# Designing a minibinder for a bacterial DUF2442 protein

The target is a bacterial DUF2442 domain-containing protein.

Target sequence: MVGVQQAKYAGQYKVWLKFNDGKEGVVDLADIPGRYPAAAPLVDESVFSAFYLDEWPTLAWSCGFDLSPELLYERLTGKPPVWLAQIAVAA

Starting binder sequence: PSIEELIEEIRDFLLEQKELTEKSKLVKMVIFRFISDLYEEDFAVVFSLYKKYSVDELISILKKHKEDFENFLKEQGIWELVLKLVQ

The two are predicted to dock like this:
């Protein structure tokens, strides 16, 4: 299953990500604090930059907000992972 | 198996896992996709909220909406795949 293996703050609400399939790059997440009410605390860059990787793994914040690996993968690659294909491979 | 039996197998499988495994993540993702479809809610919102739910809380939603869940699994063509994941 697609997951965020590594993450590094790259400034300006950008994050370098490496996924468990080897894809890596910088994604721009500047719109996230304004898009989701639960993400509102992330408008503060010091809060945004204090993300960690949780057990999925994916980007999570101590305020309780997290971003699905699928959203992050789509931002990096321009395509969402095909979730039905992930089920079929694992079965 | 009936939808009731499948939901019980899902419950037993998820409770047996001491930690989040590859298969348990996929089973939970099926549940979150179902909830997103059921409530017509953005998957990002559903993922962030329901990943914090206990197994029993998730199963309660499935039991309450069991006919919708059965239809969802059949319409997605994943009934047998989900059964294989939890066996």
């Amino acid at each position: 299953m697609v997951g965020v293996q590594q993450a590094k703050y790259a400034g300006q609400y950008k994050v370098w990500l490496k996924f468990n399939d080897g894809k890596e790059g910088v994604v721009d997440l500047a719109d996230i604090p304004g898009r989701y009410p639960a993400a509102a605390p992330l408008v503060d860059e010091s809060v945004f930059s204090a993300f960690y990787l949780d057990e999925w793994p994916t980007l999570a914040w101590s305020c309780g907000f997290d971003l699905s690996p699928e959203l992050l993968y789509e931002r990096l690659t321009g395509k969402p992972p095909v979730w039905l294909a992930q089920i079929a491979v694992a079965a | 198996p009936s939808i009731e039996e499948l939901i019980e197998e899902i419950r037993d499988f998820l409770l047996e896992q001491k930690e989040l495994t590859e298969k348990s993540k996929l089973v939970k993702m099926v549940i979150f996709r179902f909830i997103s479809d059921l409530y017509e809610e953005d998957f990002a919102v559903v993922f962030s909220l329901y990943k914090k739910y206990s197994v029993d809380e998730l199963i309660s939603i499935l039991k309450k909406h069991k006919e919708d869940f059965e239809n969802f699994l059949k319409e997605q063509g994943i009934w047998e795949l989900v059964l294989k994941l939890v066996q």

All structures and binding changes described here are computed by a structure prediction model, not measured.

## Along the binder's helices and loops

Q: What do p.Val45Ile in helix 3 and p.Leu81Glu in helix 6 do to the starting binder?

A: Predicted affinity holds about level, so neither edit is kept. Ile45 rests against target Tyr36, as valine does. Leu81 touches target Ile87, Ala88 and Ala91, while glutamate reaches only Ala91, a loss the pair appears to tolerate.

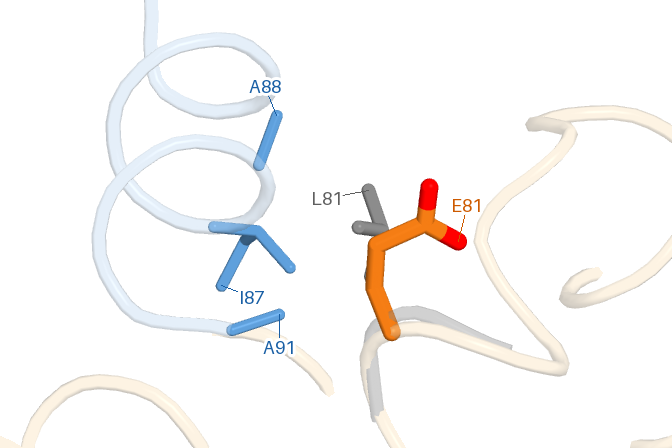
The p.Leu81Glu edit, with the old side chain in gray, the new one in orange and target Ile87, Ala88 and Ala91 in blue. These views use one predicted model apiece and draw its polar contacts as dashes; the text follows the consensus of the predictions, so the two can differ.

Q: How about p.Leu26Val in helix 2 with p.Lys52His in helix 3?

A: Predicted affinity rises, making this the best design so far. Position 26 stays against target Met1 and trades Gln86 for the nonpolar Ile87 and Ala90, plausible partners for valine. His52 hydrogen-bonds to target Asp66, replacing lysine's salt bridge there and its contacts with Gly64. Binder Lys51 also gains a salt bridge to target Glu55. Either edit could be responsible.

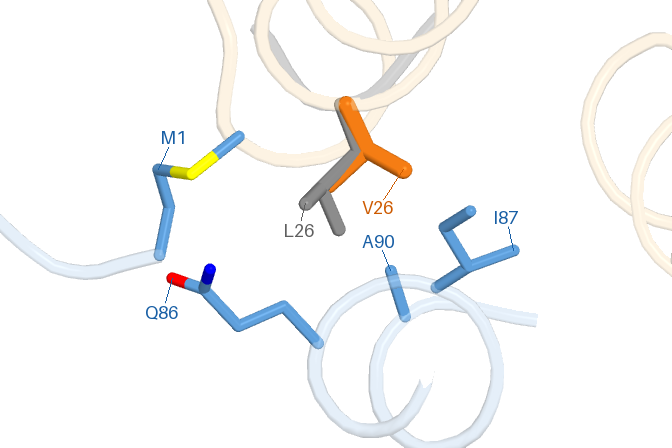
The p.Leu26Val edit beside target Met1, Gln86, Ile87 and Ala90.

Q: What happens with p.Asp42Pro, in the loop before helix 3?

A: Predicted affinity falls. Asp42 only grazes target Tyr36, and proline makes no lasting contact. However, binder Ala44, Ser48 and Lys51 lose contacts with target Tyr36, Phe65 and Glu55, respectively. Proline's rigid backbone may shift the helix that follows, so aspartate stays.

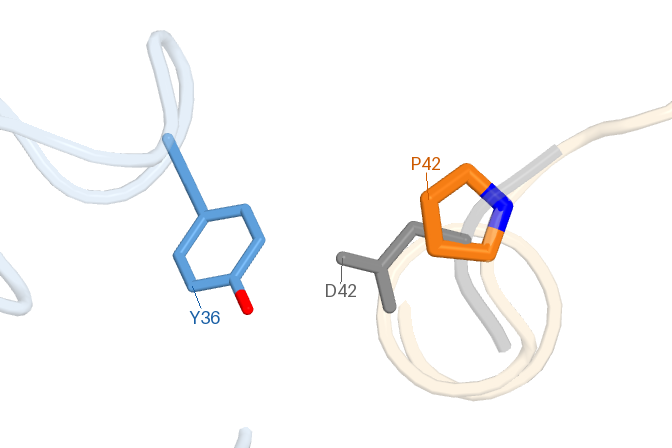
The p.Asp42Pro edit near target Tyr36.

## Around the target's Trp56

Q: How does helix 3 respond to p.Phe47Asn with p.Ser48Ile?

A: There is a large fall in predicted affinity. Phe47 lies against target Trp56, Thr58, Leu67, Ser68 and Pro69, whereas the small, polar asparagine reaches only Ser68. Isoleucine loses Ser48's contact with target Phe65 and its hydrogen bond to the Asp66 backbone. Both losses probably matter, though this variant cannot separate them.

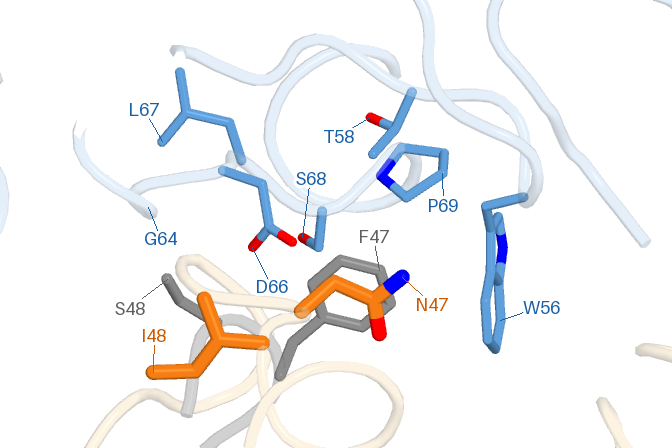
The p.Phe47Asn and p.Ser48Ile edits with target Trp56, Thr58 and Asp66 through Pro69.

Q: And what about p.Phe47Tyr on its own?

A: Predicted affinity falls. Tyrosine touches the same target residues as phenylalanine, so the ring's contacts do not explain the result. Its hydroxyl may be awkward to bury, and binder Lys51 loses its salt bridge to target Glu55. Phe47 stays.

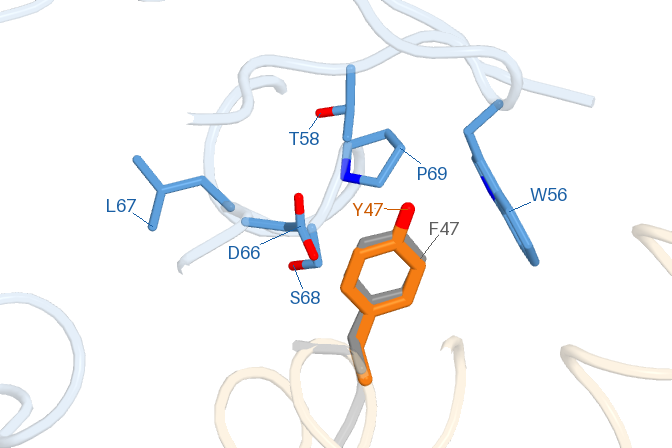
The p.Phe47Tyr edit among target Trp56, Thr58, Leu67, Ser68 and Pro69.

Q: What follows from p.Lys25Glu in helix 2 and p.Ala44Lys in helix 3?

A: Predicted affinity falls sharply. In the best design so far, Lys25 touches target Met1 and Trp56 and hydrogen-bonds to the latter's backbone, while Ala44 meets target Tyr36. The variant cannot be placed reliably, so its contacts are unknown. Glutamate may forfeit the hydrogen bond, or lysine may crowd position 44.

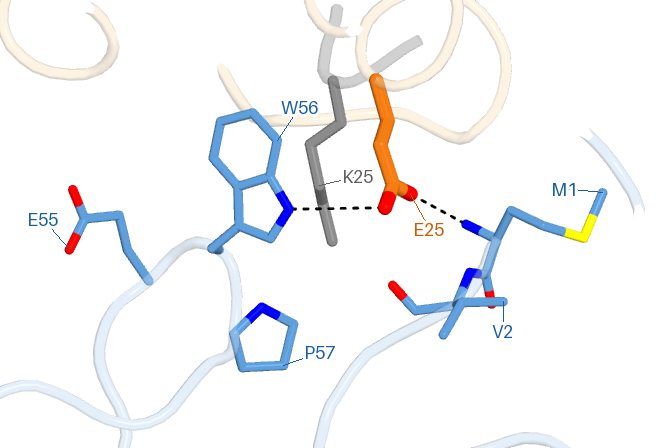
The p.Lys25Glu edit with target Met1, Glu55, Trp56 and Pro57.

Q: How do two aromatic edits fare, p.Met29Trp in helix 2 and p.Ala44Tyr?

A: The pair brings a steep fall in predicted affinity. Trp29 keeps methionine's contact with target Met1 and adds Trp56 and Pro69. Tyr44 adds a hydrogen bond to target Tyr36 and reaches Leu71. Yet binder Lys25, Val45 and Phe47 lose target Met1, Tyr36 and Leu67, respectively, suggesting that the added bulk displaces useful neighbors.

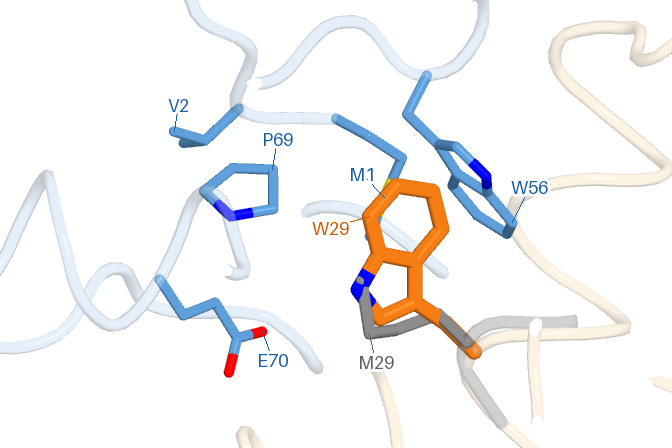
The p.Met29Trp edit with target Met1, Trp56 and Pro69.

## The target's chain ends and Glu70

Q: What does p.Val26Lys do in helix 2?

A: Predicted affinity rises, and Lys26 joins His52 in the best design so far. Lysine keeps valine's contacts with target Met1 and Ile87, gives up Ala90 and hydrogen-bonds to the Ala88 backbone. Its long carbon stem and terminal amine seem to suit a site offering both nonpolar surface and a backbone acceptor. Binder Leu81 and Leu85 also shift onto target Val89.

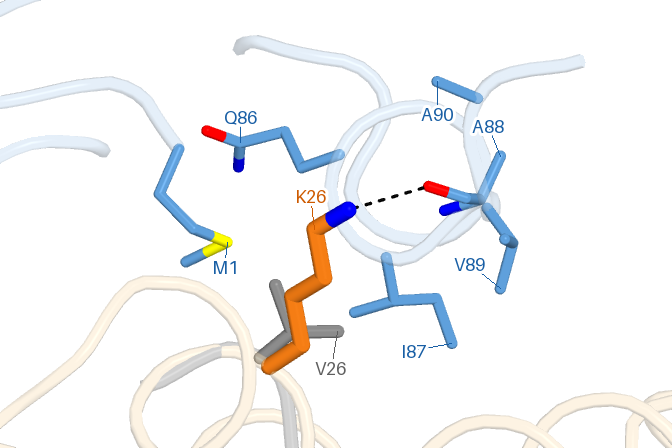
The p.Val26Lys edit with target Met1 and Gln86 through Ala90.

Q: What is the effect of p.Phe43Arg, at the start of helix 3?

A: Predicted affinity falls. Phenylalanine lies against target Ser68 and Glu70, and arginine replaces that packing with a salt bridge to Glu70. Charged groups must shed water to pair up, so the bridge may not repay the loss of the ring.

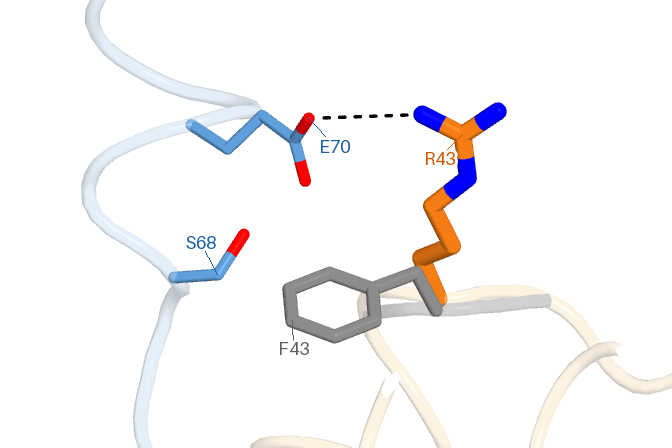
The p.Phe43Arg edit beside target Ser68 and Glu70.

Q: What about the opposite exchange in helix 2, p.Arg33Phe?

A: Here too, predicted affinity falls. Both side chains touch target Trp83, so the cause may lie elsewhere. Binder Lys26 loses its hydrogen bond to target Ala88, and binder Met29 slips from target Ile87 to Trp56, hinting at a poorer fit to the target's C-terminal stretch.

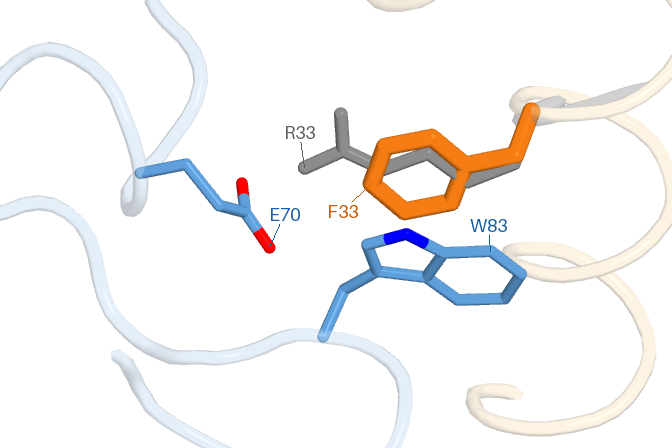
The p.Arg33Phe edit with target Glu70 and Trp83.

## Beside the target's Glu55

Q: How does the loop before helix 2 take p.Leu20Arg?

A: The edit brings a fall in predicted affinity. Leu20 nestles against target Glu55 and Trp56, while arginine only brushes Glu55 and forms no salt bridge despite its opposite charge. Nonpolar cover for the tryptophan appears to be worth more here.

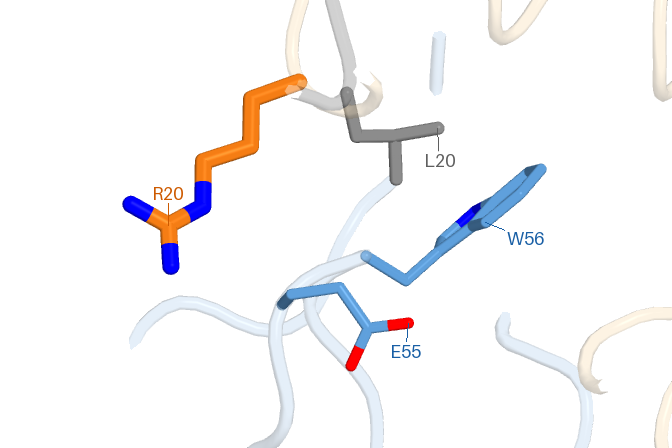
The p.Leu20Arg edit beside target Glu55 and Trp56.

Q: What if p.Leu20Pro is combined with p.Phe32Leu in helix 2?

A: Predicted affinity falls a long way. Leu20 and Phe32 both touch target Trp56, but Pro20 keeps only target Glu55, and Leu32 has no stable partner. Binder Lys28 moves onto that tryptophan, apparently without compensating. Lost packing is a likely cause, although proline may also distort the loop.

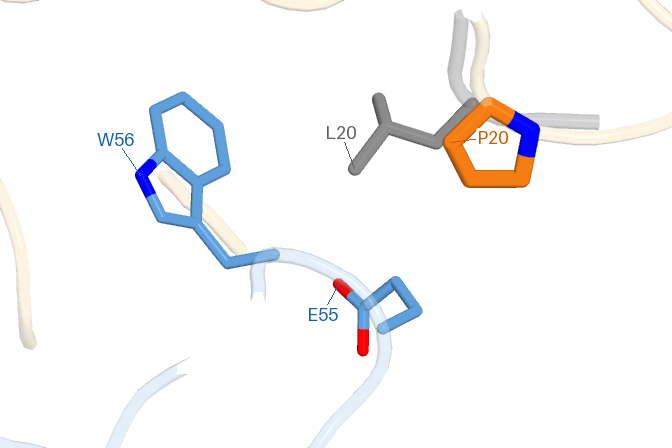
The p.Leu20Pro edit with target Glu55 and Trp56.

## Along the target's Asp66 to Leu71

Q: Where do p.Phe47Leu and p.His52Leu in helix 3 leave the design?

A: Predicted affinity falls heavily, and no trustworthy bound arrangement emerges. The edits remove both the ring that spans target Trp56 and Pro69 and the histidine that hydrogen-bonds to target Asp66. Leucine offers neither a flat face nor a polar group, which may explain the outcome.

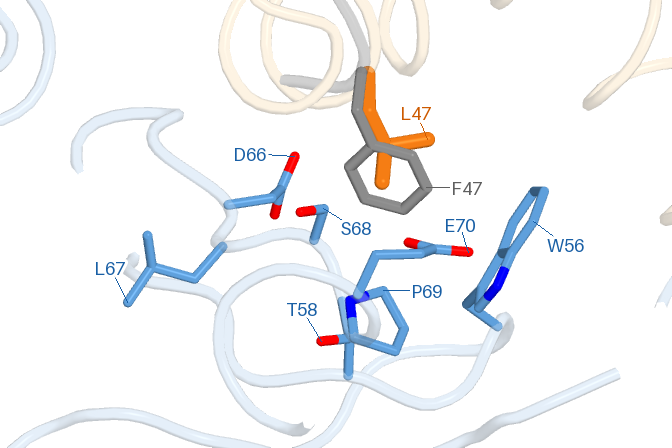
The p.Phe47Leu edit laid onto the earlier design's pose, with target Trp56, Thr58 and Asp66 through Glu70.

Q: What comes of p.Phe43Tyr with p.Ala44Asn in the same helix?

A: Predicted affinity rises, and both edits enter the best design so far. Where alanine meets only target Tyr36, Asn44 also touches Leu67 and Leu71 and hydrogen-bonds to the Asp66 backbone and to both backbone and side chain of Ser68. Tyr43 keeps target Ser68 but loses Glu70. Asparagine's compact amide, which both donates and accepts hydrogen bonds, looks the likelier contributor, but neither edit is tested alone.

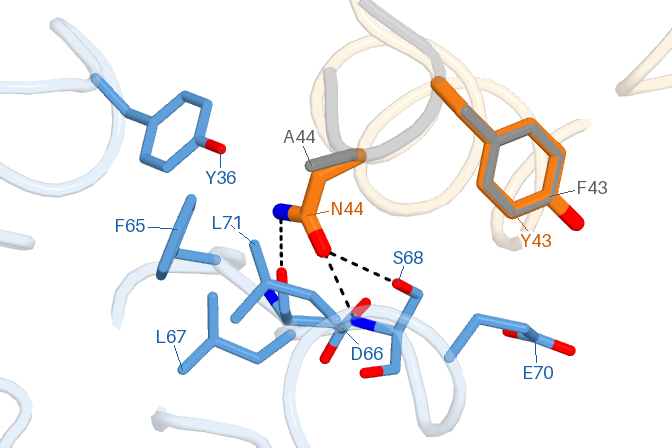
The p.Ala44Asn and p.Phe43Tyr edits with target Tyr36, Asp66, Leu67, Ser68, Glu70 and Leu71.

## Around the target's Met1, Asp66 and Trp83

Q: How does helix 2 fare with p.Lys26Val and p.Met29Arg?

A: Predicted affinity falls steeply. Valine regains target Ala90 but cannot make lysine's hydrogen bond to Ala88. Met29 by now touches target Met1, Trp83, Gln86 and Ile87. Arginine keeps only Met1 of these, adding Trp56, a hydrogen bond to the Val2 backbone and a salt bridge to Glu70. Both edits thus give up contacts near the target's C-terminus.

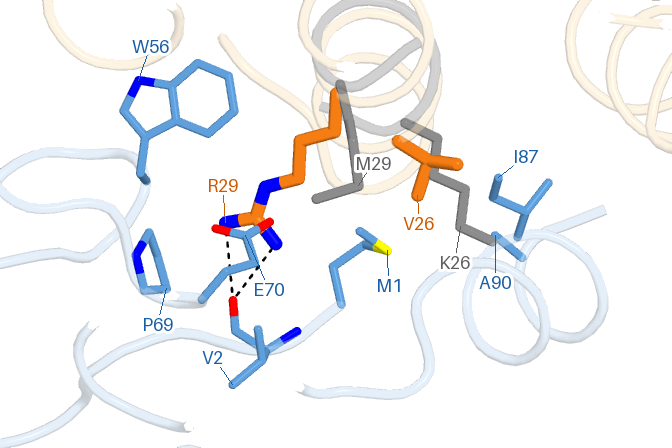
The p.Met29Arg and p.Lys26Val edits with target Met1, Val2, Trp56, Glu70, Ile87 and Ala90.

Q: What do p.Lys26Glu and p.His52Lys do together?

A: Predicted affinity falls. Glu26 holds on to target Met1 but loses Ile87 and the Ala88 hydrogen bond, which a carboxylate cannot donate. Lys52 exchanges histidine's hydrogen bond for a salt bridge to target Asp66 and contacts with Gly64. The losses point tentatively to position 26.

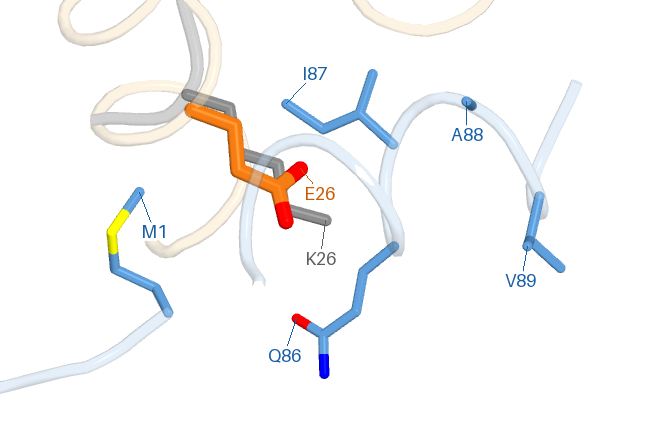
The p.Lys26Glu edit with target Met1, Ile87 and Ala88.

Q: And if p.His52Lys comes with the loop edit p.Glu40Asp?

A: Predicted affinity is essentially unchanged, and the best design so far stands. Neither acid at position 40 has a steady target partner, while Lys52 again engages target Gly64 and Asp66. Histidine and lysine therefore seem comparable, suggesting that position 26 drives the earlier results in which 26 and 52 change together.

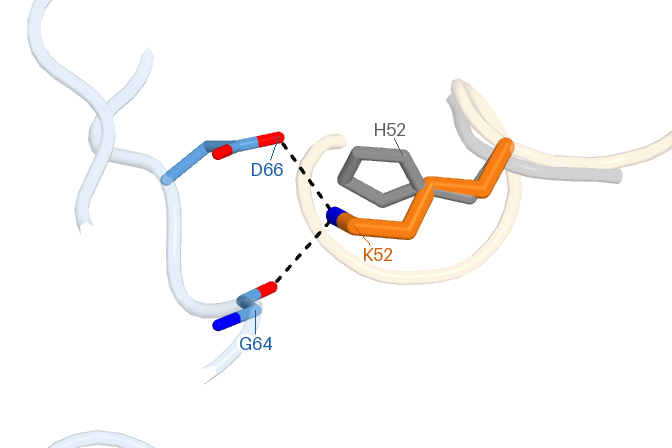
The p.His52Lys edit beside target Gly64 and Asp66.

Q: What happens with p.Phe72Ile in helix 5 and p.Leu85Pro in helix 6?

A: The result is a large fall in predicted affinity. Phe72 rests on target Trp83 and Leu85 on target Val89, and neither replacement keeps a stable contact. Binder Lys26 also loses its bond to target Ala88, and binder Met29 leaves target Gln86 and Ile87. The missing ring, a helix disturbed by proline, or both could loosen this side.

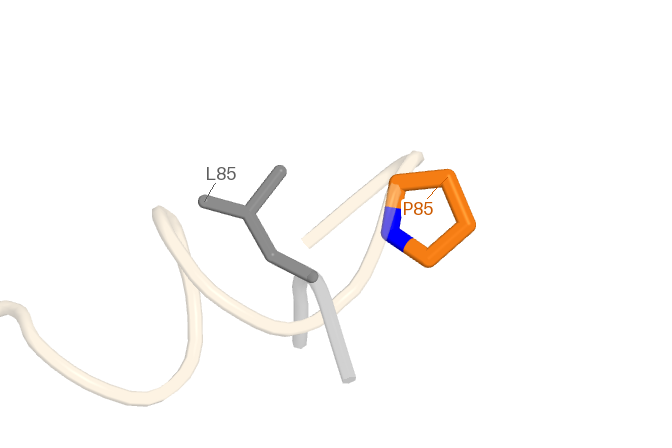
The p.Leu85Pro edit, with the old binder laid onto the new pose and no target residue close enough to draw.

Q: What does p.Met29Arg do by itself?

A: Predicted affinity falls sharply, even with Lys26 in place. Arginine again bonds to the backbone of target Val2 and pairs with Glu70 while abandoning Trp83, Gln86 and Ile87. The new polar links appear to be a poor exchange for methionine's flexible, nonpolar fit.

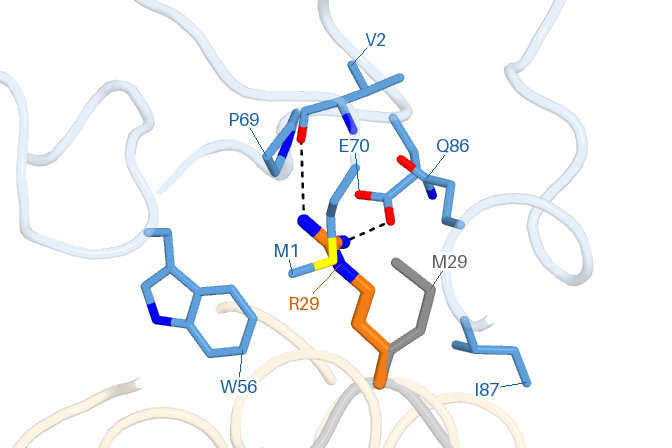
The p.Met29Arg edit with target Met1, Val2, Glu70, Gln86 and Ile87.

## The whole interface

The best design overall carries p.Leu26Lys, p.Phe43Tyr, p.Ala44Asn and p.Lys52His. Its predicted affinity is far above that of the start, and its interface is modelled with confidence.

Final binder sequence: PSIEELIEEIRDFLLEQKELTEKSKKVKMVIFRFISDLYEEDYNVVFSLYKHYSVDELISILKKHKEDFENFLKEQGIWELVLKLVQ

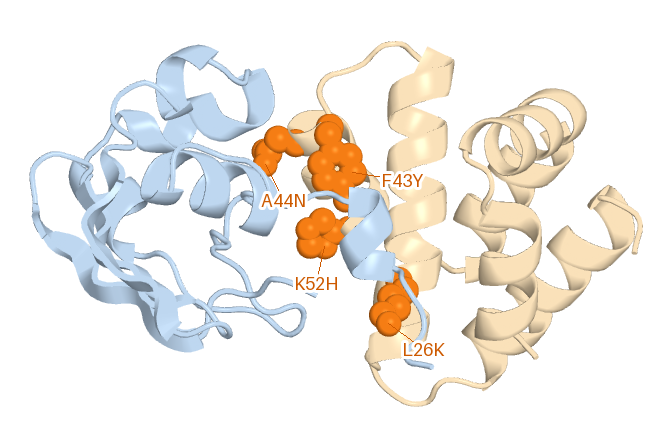
The final complex, with the target in pale blue, the binder in pale orange and side chains that differ from the start as orange spheres.

The predictions favor a binder that surrounds target Trp56 with nonpolar side chains: Leu20, Phe32 and especially Phe47, where even tyrosine does worse. Against target Met1 and the stretch from Trp83 to Val89, they favor a flexible, nonpolar Met29 and a Lys26 that both packs and donates a hydrogen bond. Binder Arg33 and probably Phe72 and Leu85 support that side.

Along the target's Asp66 to Ser68, compact polar side chains appear to suit binder positions 44 and 48, beside an aromatic ring at 43. Binder Lys51 pairs with target Asp54, Glu55 and Asp66, while position 52 seems to accept histidine or lysine.

The predictions argue against arginine at binder positions 20, 29 and 43, phenylalanine at 33 and proline at 42. Paired edits also cast doubt on acids at 25 and 26, bulky replacements at 29 and 44, and proline at 20 and 85. For this target, the favored polar contacts are those added while the existing packing is largely preserved.